# A nanobody on the strands and loops of Gar1

Let's begin with the surface our binder covers: a patch of beta strands and neighbouring loops, with a mix of hydrophobic, polar and charged side chains. It belongs to Gar1, a protein of the H/ACA RNA-protein complex, here from the Sulfolobaceae. Every structure and binding outcome we discuss is computed by a model, and none is measured.

Here is the target: MRSTKTIPIGEFESLVLGDKWLIRADSNFDYAKNDPSGLVLLDKNQRRVAKVLDVLGNVSKPYLLAEPMASIPSGKIFLEIPQRKHSRKNRR

And here is the starting nanobody: QLQLVESGGGLVQAGGSMRLSCAASGSISDYFMGWHRQAPGKQRELVAAIAKDYTIYDDSVKGRFTISRDNTKNTVYLQMNSLKVEDTAVYYCARYAFSPSSPDYWGQGTQVTVSS

Co-folded model of the target and the binder:
């Protein structure tokens, strides 16, 4: 229950809108059914590097817009997917 | 080839409101869209941009201007409230390519004149 699932999602493409990240995303993720907005992006070392702000593009050229939280990663970027049973009880 | 046509500009008193529209000749749903403006003697500057839902505003218009889109009508809007004389400019609609550079399509512009 406390473990998170990660999937490879894409690679850094460019800076846009000043300081936001545009990430060229893999086309095998179903963005119509799974809106990743608000989810966290990880580098290859499982470090949190950005938060998804929005999804753009089409089936053949999907992109993510992200708010950076760390340095631009080289290589594959991963999407952290919360597990089904996520507790929002007392966090203290 | 995509065409962008702005409308809704004109003369308005300071403190007034105006809504600009940008009609696209094709689908814009997969693209950033934006409004830029160019005042006399100044360079063209970004006013607002919109992704699917995420919006960004120049500090000078934040709280007064609202960008929105209706992808079913291929149209982008700019609601401008509390207008000031310094908002006087030609306003251009733009579509952004996914490259890191500038917009790849521009409208022809619509004049907004704010009288004191």
């Amino acid at each position: 229950m406390r473990s998170t699932k990660t999937i490879p999602i894409g690679e850094f493409e460019s800076l846009v809108l000043g300081d936001k990240w545009l990430i060229r995303a893999d086309s095998n993720f179903d963005y119509a059914k799974n809106d990743p907005s608000g989810l966290v992006l990880l580098d290859k070392n499982q470090r949190r590097v950005a938060k998804v702000l929005d999804v753009l593009g089409n089936v053949s050229k999907p992109y993510l817009l992200a708010e950076p939280m760390a340095s631009i990663p080289s290589g594959k970027i991963f999407l952290e997917i919360p597990q089904r049973k996520h507790s929002r009880k007392n966090r203290r | 080839q995509l065409q962008l046509v702005e409308s809704g500009g004109g003369l308005v008193q300071a403190g007034g409101s105006m809504r600009l529209s940008c009609a696209a000749s094709g689908s814009i749903s997969d693209y950033f869209m934006g409004w830029h403006r160019q005042a006399p003697g100044k360079q063209r500057e970004l006013v607002a941009a919109i992704a699917k839902d995420y919006t960004i505003y120049d500090d000078s218009v934040k709280g007064r201007f609202t960008i929105s889109r209706d992808n079913t009508k291929n149209t982008v809007y700019l609601q401008m409230n509390s207008l000031k004389v310094e908002d006087t400019a030609v306003y251009y609609c733009a579509r952004y390519a996914f490259s890191p550079s500038s917009p790849d399509y521009w409208g022809q512009g619509t004049q907004v004149t704010v009288s004191s």

Residues are numbered sequentially along each chain, with no antibody numbering scheme. Each round makes one swap in the parent, meaning the best design so far, and is judged against it. The nanobody's binding loops are CDR1, CDR2 and CDR3.

## The CDR1 and CDR2 side of the interface

In round 1 we make Tyr31→Asp in the binder's CDR1, and computed binding goes down. An aromatic ring gives way to a short, negatively charged side chain. Neither the starting design nor this variant can be placed reliably on Gar1, so we have no contacts to explain the drop. The starting design remains the parent.

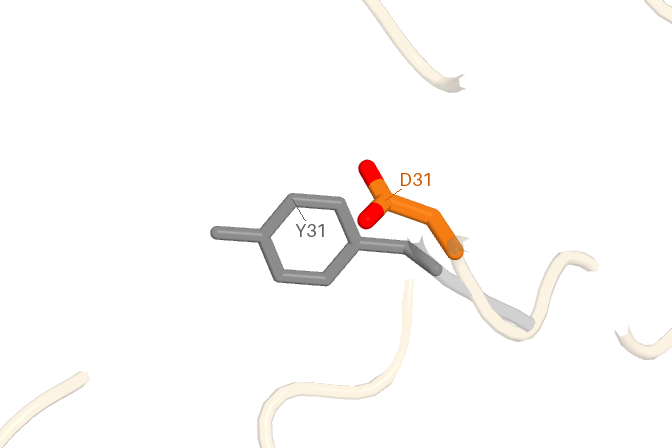
Tyr31→Asp, with the old binder laid onto the new pose, the old side chain gray and the new one orange; target residues, blue in close-ups, are too distant to appear here. Dashes in these pictures mark polar contacts in a single prediction; the discussion ignores those that don't recur across predictions.

Round 2 is Lys52→Arg in CDR2, and it is predicted to improve binding greatly. The nanobody now has a well-defined position. Its Arg52 forms salt bridges with target Asp35 and Asp54, a hydrogen bond to target Ser37, and a backbone hydrogen bond to that same Asp54.

Lysine is positive too, so charge alone is unlikely to be the reason. Arginine reaches a little farther and ends in a flat guanidinium group that donates hydrogen bonds in several directions, which probably lets it span this acidic cluster. This variant becomes the parent.

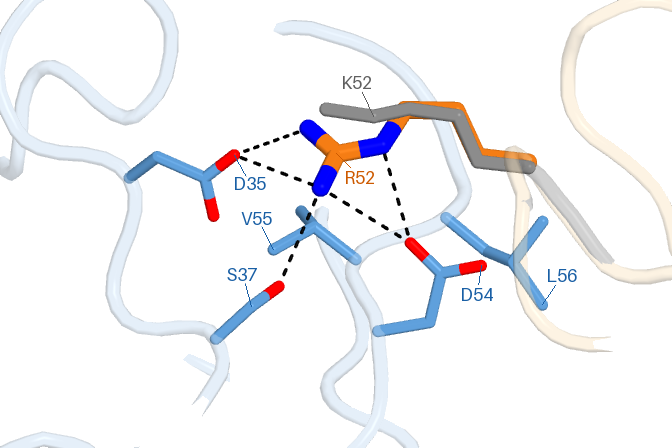
Lys52→Arg, with target Asp35, Ser37, Asp54, Val55 and Leu56.

With Phe32→Glu in CDR1, round 3 gives what is expected to be a far weaker binder. In the parent, the phenyl ring lies against target Val16, Leu17, Leu22, Leu56 and Leu65. With glutamate, the binder has no dependable placement. Those neighbours are all hydrophobic, so a carboxylate would presumably give up its water and find no partner in return. We keep Phe32.

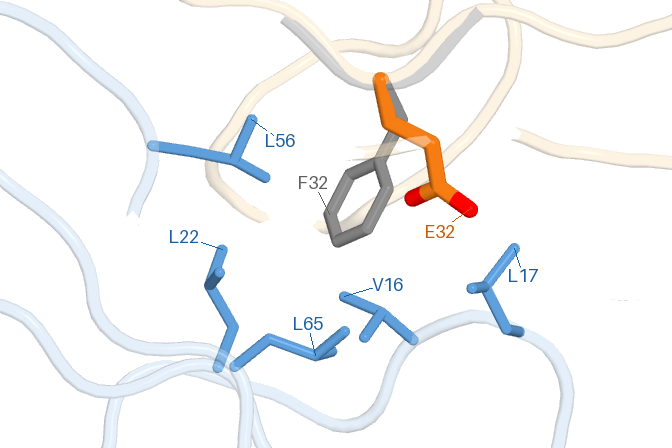
Phe32→Glu laid onto the parent's pose, with target Val16, Leu17, Leu22, Leu56 and Leu65.

Round 4, Ile56→Tyr in CDR2, leaves computed binding about where it was. Either side chain rests on target Leu17. Elsewhere, binder Phe32 loses touch with target Leu22, binder Tyr54 with target Lys20, and binder Ser99 gives up its hydrogen bond to target Glu13. The larger ring appears to be tolerated without bringing a net benefit, and Ile56 stays.

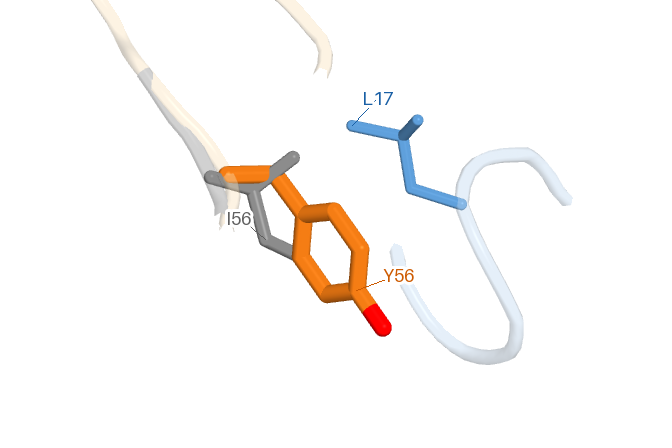
Ile56→Tyr beside target Leu17.

## Around target Asp54 and Leu56

Round 5 brings Arg52→His, which is predicted to destabilize the complex severely. Where arginine links target Asp35, Ser37 and Asp54, histidine leaves the whole docking uncertain. It is shorter and mostly uncharged at neutral pH, so it likely lacks both the reach and the charge for those aspartates. The parent keeps its arginine.

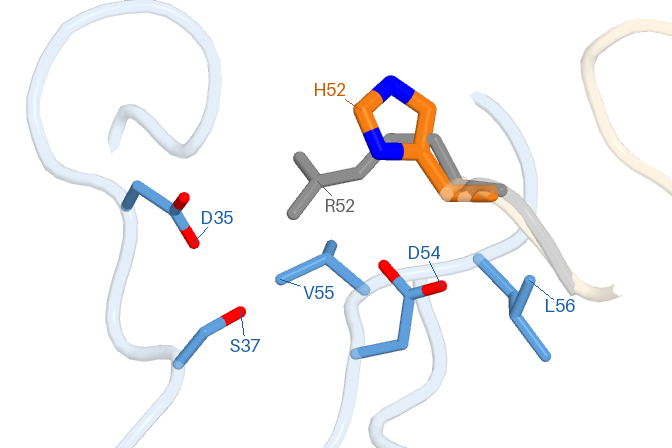
Arg52→His, with target Asp35, Ser37 and Asp54 among the residues drawn.

In round 6 the swap is Tyr54→Ser in CDR2, and computed binding falls sharply. Keep the chains apart here, because the binder's Tyr54 faces the target's Asp54. In the parent it makes a backbone hydrogen bond to that aspartate and lies against it, as well as against target Lys20, Leu53 and Leu65. With serine, no reliable arrangement emerges. A hydroxyl without the ring presumably covers too little of this surface, and we set the variant aside.

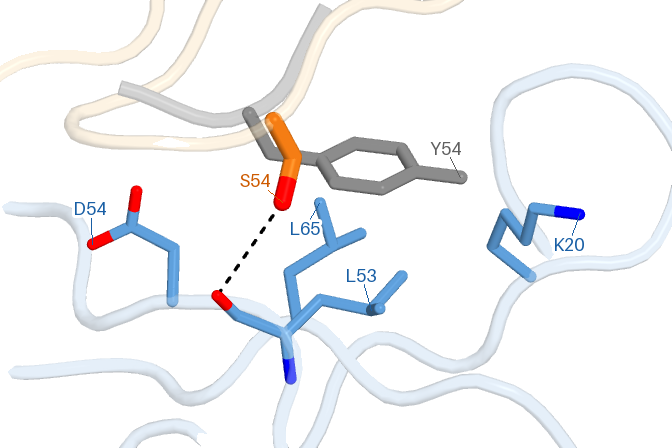
Tyr54→Ser, with target Lys20, Leu53, Asp54 and Leu65.

Tyr54→Glu, in round 7, is predicted to impair binding heavily. You might imagine glutamate pairing with target Lys20, but the model finds no convincing complex. The swap removes the ring and would bring a negative charge close to target Asp54 and the nearby leucines, which is plausibly a poor trade. Tyr54 stays.

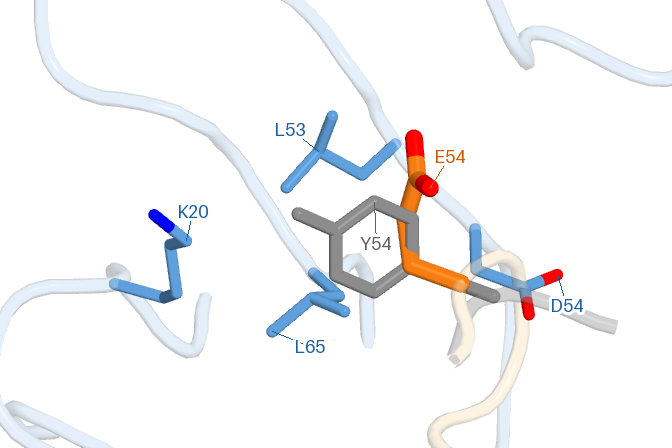
Tyr54→Glu laid onto the parent's pose, beside target Lys20, Leu53, Asp54 and Leu65.

Round 8 tries Tyr54→Ile, and the result is expected to be a much weaker binder. Its position on the target is again unresolved. Isoleucine is hydrophobic, so greasiness alone seems insufficient to replace tyrosine against target Leu53 and Leu65. Taken together, serine, glutamate and isoleucine suggest that the site prefers the length and flat face of the tyrosine, which we retain.

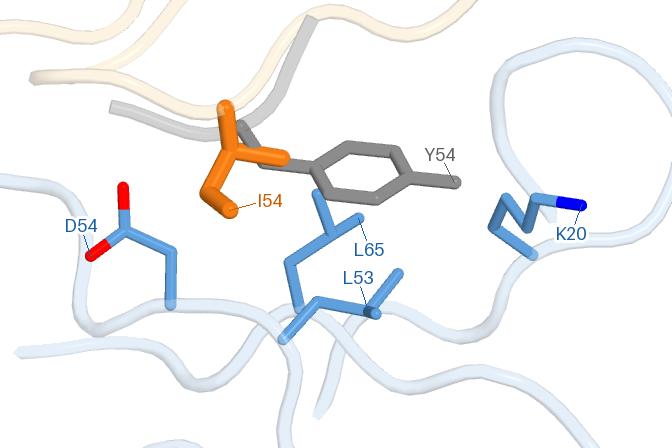
Tyr54→Ile, shown with target Lys20, Leu53, Asp54 and Leu65.

For round 9 we make Arg52→Asn, and computed binding goes down steeply. The nanobody sits in a different orientation, where Asn52 only grazes target Leu17. The salt bridges to target Asp35 and Asp54 are gone, as is the hydrogen bond to Ser37. A short, neutral amide apparently cannot hold CDR2 at the acidic cluster, so the parent stands.

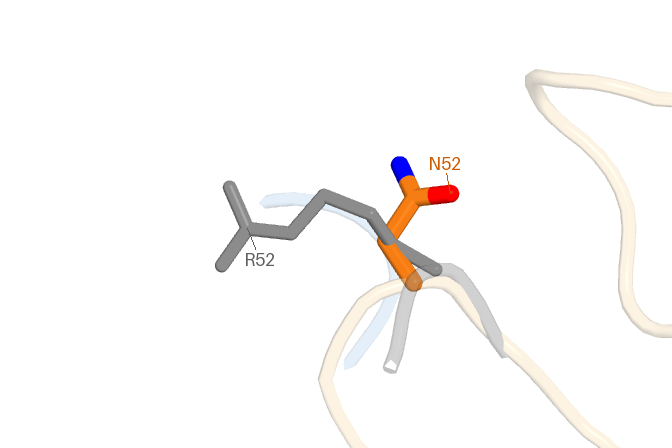
Arg52→Asn, with the old binder laid onto the new pose and no target residue near enough to draw.

Round 10, Arg52→Leu, is predicted to destabilize the complex greatly. The model can no longer settle on where the binder sits. Leucine's side chain has neither a charge nor a hydrogen bond donor, so it probably offers nothing to target Asp35, Ser37 and Asp54. We stay with arginine.

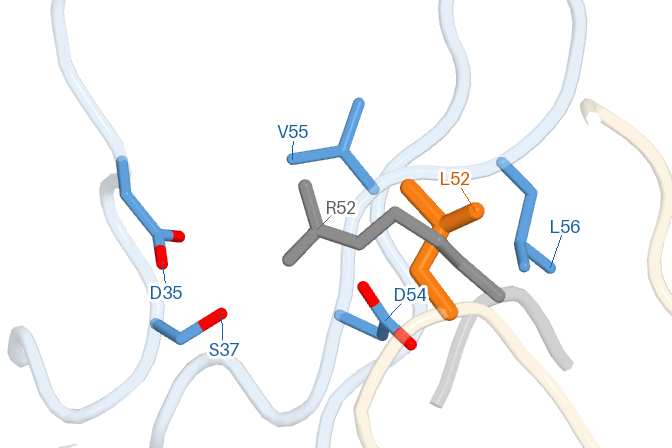
Arg52→Leu, with target Asp35, Ser37, Asp54, Val55 and Leu56.

In round 11, Phe98→Ser in CDR3 is predicted to impair binding badly. The phenylalanine lies across target Leu22, Leu56, Gly57 and Tyr63, and of these serine reaches only Tyr63. Binder Phe32 also loses its contact with target Leu17. The likely cost is a hydrophobic surface that a small polar side chain leaves uncovered. Phe98 is kept.

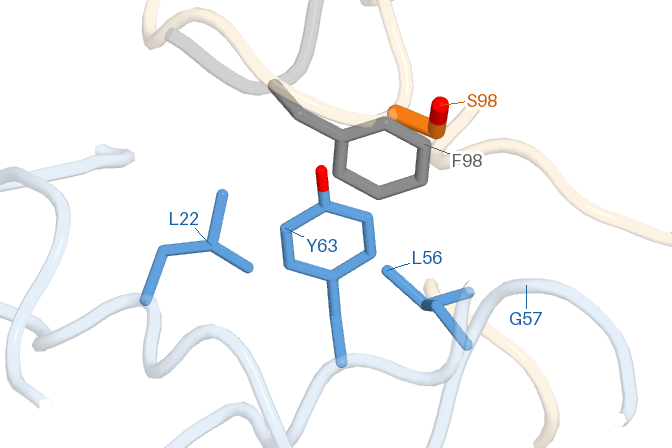
Phe98→Ser, with target Leu22, Leu56, Gly57 and Tyr63.

Round 12 makes Arg52→Gln, and computed binding drops a long way. Glutamine preserves the backbone hydrogen bond to target Asp54, but loses the salt bridges and the hydrogen bond to target Ser37. That is a useful separation, because it suggests that the backbone contact is insufficient and that arginine's value lies in its charged tip. The parent is unchanged.

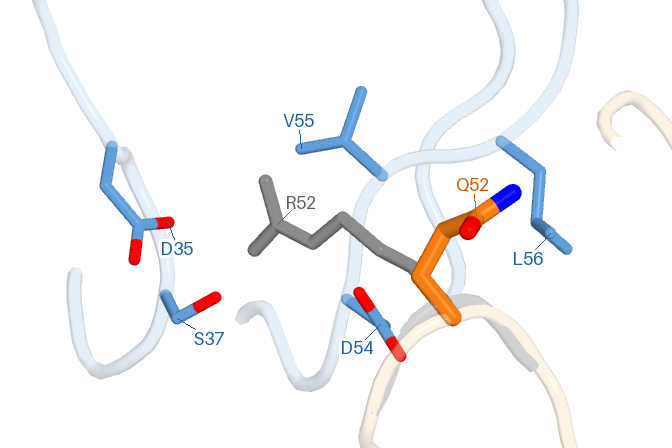
Arg52→Gln, shown with target Asp35, Ser37, Asp54, Val55 and Leu56.

## Where CDR1 meets the target

With Asp30→Gly in round 13, computed binding goes up. The parent's aspartate touches target Gly57 and hydrogen bonds to target Asn58, while its backbone bonds to the backbone of Gly57. Glycine keeps only that link between backbones, and binder Phe32 also loses contact with target Leu22.

So the contacts alone don't explain the gain. Perhaps glycine lets the loop adopt a more comfortable shape, or perhaps it helps to shed a negative charge at the interface. We carry Gly30 forward in the new parent.

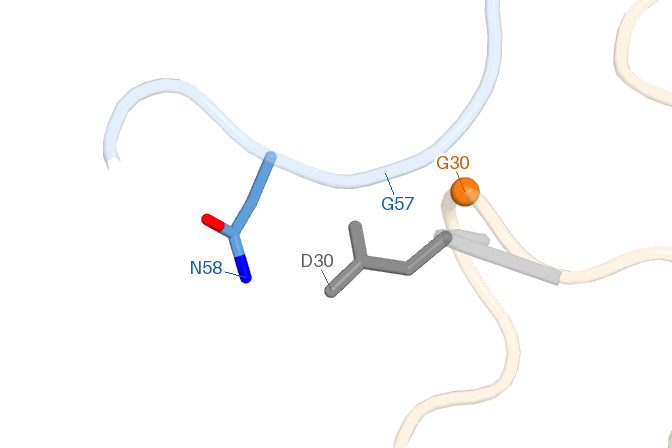
Asp30→Gly beside target Gly57 and Asn58.

Round 14 is Phe32→Tyr, and predicted binding is essentially unchanged. The ring still meets target Val16, Leu17 and Leu56, though no longer Leu65. Binder Tyr96 also stops packing against target Leu17, and binder Ser99 against target Glu13. The added hydroxyl seems acceptable on a largely hydrophobic side chain, but it brings no advantage and is not carried forward.

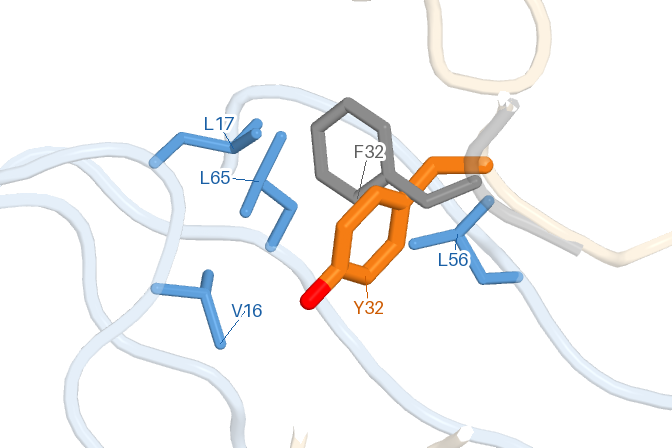
Phe32→Tyr, with target Val16, Leu17, Leu56 and Leu65.

Phe32→Leu, in round 15, is predicted to stabilize the complex. Leucine holds on to target Val16 and Leu17 and lets go of Leu56 and Leu65. Around it, new contacts appear: binder Ala49 meets target Leu17, binder Tyr96 meets target Val16, and binder Ser101 hydrogen bonds to target Ser14. Binder Tyr54, meanwhile, loses its contact with target Lys20.

One reading is that a smaller side chain, still hydrophobic where glutamate was not, lets its neighbours settle closer to the target. The Leu32 variant becomes the parent.

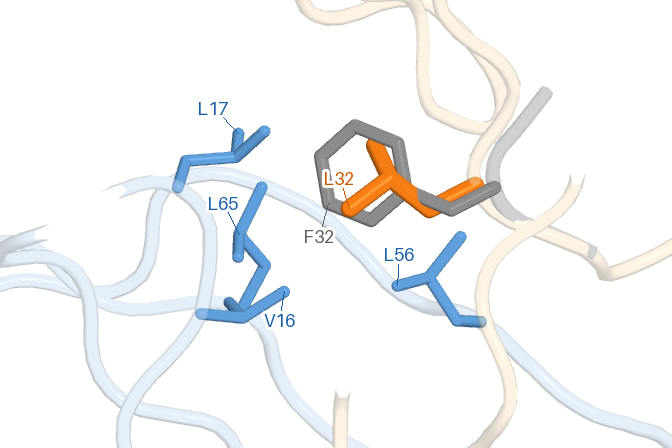
Phe32→Leu, shown with target Val16, Leu17, Leu56 and Leu65.

## CDR2 and CDR3 against the strands

In round 16 we make Asp53→Ile in CDR2, and computed binding holds about level. The binder's Asp53 sits near the target's Asp54, so you might expect a benefit from removing the like charge. Isoleucine does remove it and keeps the backbone hydrogen bond to Asp54, while binder Arg52 loses its contact with target Val55. The repulsion may be mild, or the effects may cancel. Asp53 stays.

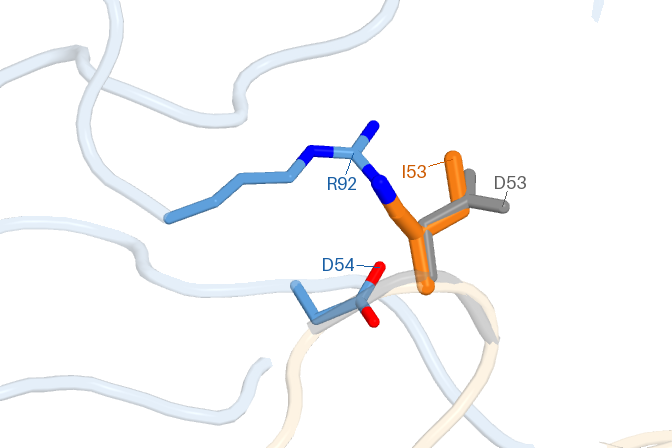
Asp53→Ile, with target Asp54 and Arg92.

Round 17, Ala51→Gly in CDR2, yields what is expected to be a far weaker binder. Alanine nestles against target Asp54 and Leu56, whereas glycine makes no lasting contact, and the binder shifts. Binder Gly30 loses its backbone bond to target Gly57, and binder Leu32 and Ala49 both leave target Leu17.

New contacts do form: a hydrogen bond from binder Tyr54 to target Asp54, and packing of binder Phe98 and Pro100 against target Asn58 and Val16, respectively. They evidently don't compensate. Alanine's methyl group may both fill a small space and steady the loop that carries Arg52, and it stays in the parent.

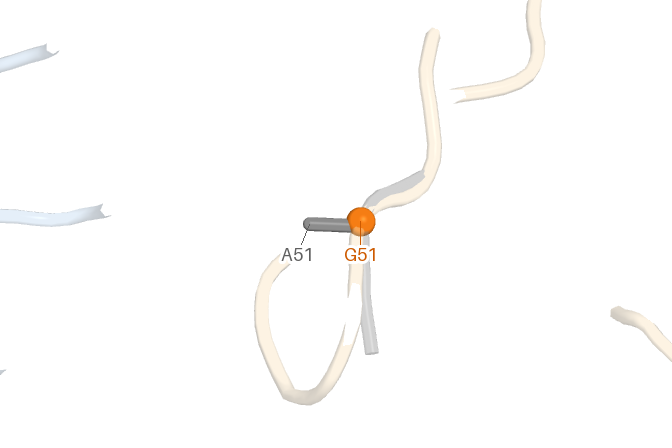
Ala51→Gly, with the old binder laid onto the new pose and no target residue close enough to show.

Round 18 makes Tyr96→Ser in CDR3, which is predicted to impair binding. Tyrosine covers target Val16 and Leu17, while serine has no consistent contact with the target. Farther along the loop, binder Ser99 loses its hydrogen bond to target Glu13, and binder Ser101 loses a hydrogen bond to target Ser14 and its contact with Val16. The ring probably helps position this stretch of CDR3, so we keep Tyr96.

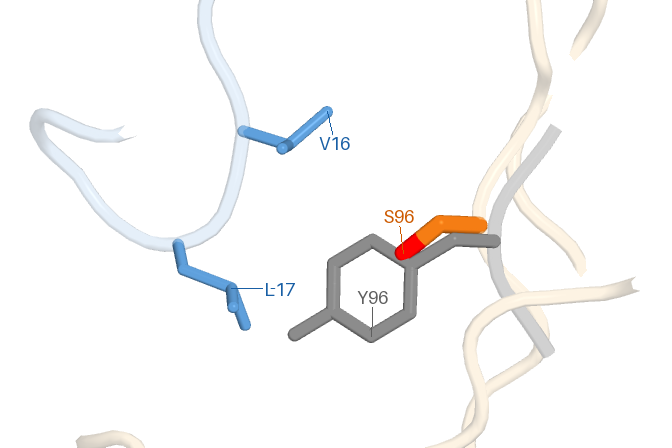
Tyr96→Ser beside target Val16 and Leu17.

## The whole interface

The best design of the series carries Asp30→Gly, Phe32→Leu and Lys52→Arg. It is expected to be a far stronger binder than the start, and its interface is modelled with confidence.

Here is its sequence: QLQLVESGGGLVQAGGSMRLSCAASGSISGYLMGWHRQAPGKQRELVAAIARDYTIYDDSVKGRFTISRDNTKNTVYLQMNSLKVEDTAVYYCARYAFSPSSPDYWGQGTQVTVSS

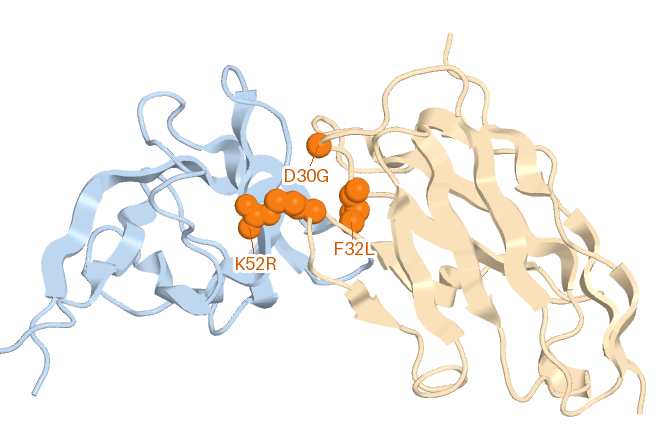
The whole final complex, with the target pale blue, the binder pale orange and the side chains that differ from the start as orange spheres.

So what does this face of Gar1 want from a binder? At the cluster of target Asp35, Ser37 and Asp54, the predictions favor arginine at binder position 52, far above lysine, histidine, asparagine, glutamine or leucine. Close by, they favor the binder's small Ala51 against target Asp54 and Leu56, and its aromatic Tyr54 against target Leu53 and Leu65.

Over the hydrophobic surface, they favor rings in CDR3, with binder Phe98 on target Leu22, Leu56 and Tyr63, and binder Tyr96 on target Val16 and Leu17. In CDR1, they prefer leucine to either ring tried at position 32, and glycine to aspartate at position 30, where the backbone makes the contact. Binder positions 53 and 56 look more forgiving, although each is tested with only one swap.

What the predictions disfavor is an acidic side chain at binder position 31, 32 or 54, the loss of a ring at 54, 96 or 98, and glycine at 51. They point to a binder with arginine at the target's aspartates and well-fitted hydrophobic side chains across the neighbouring strands.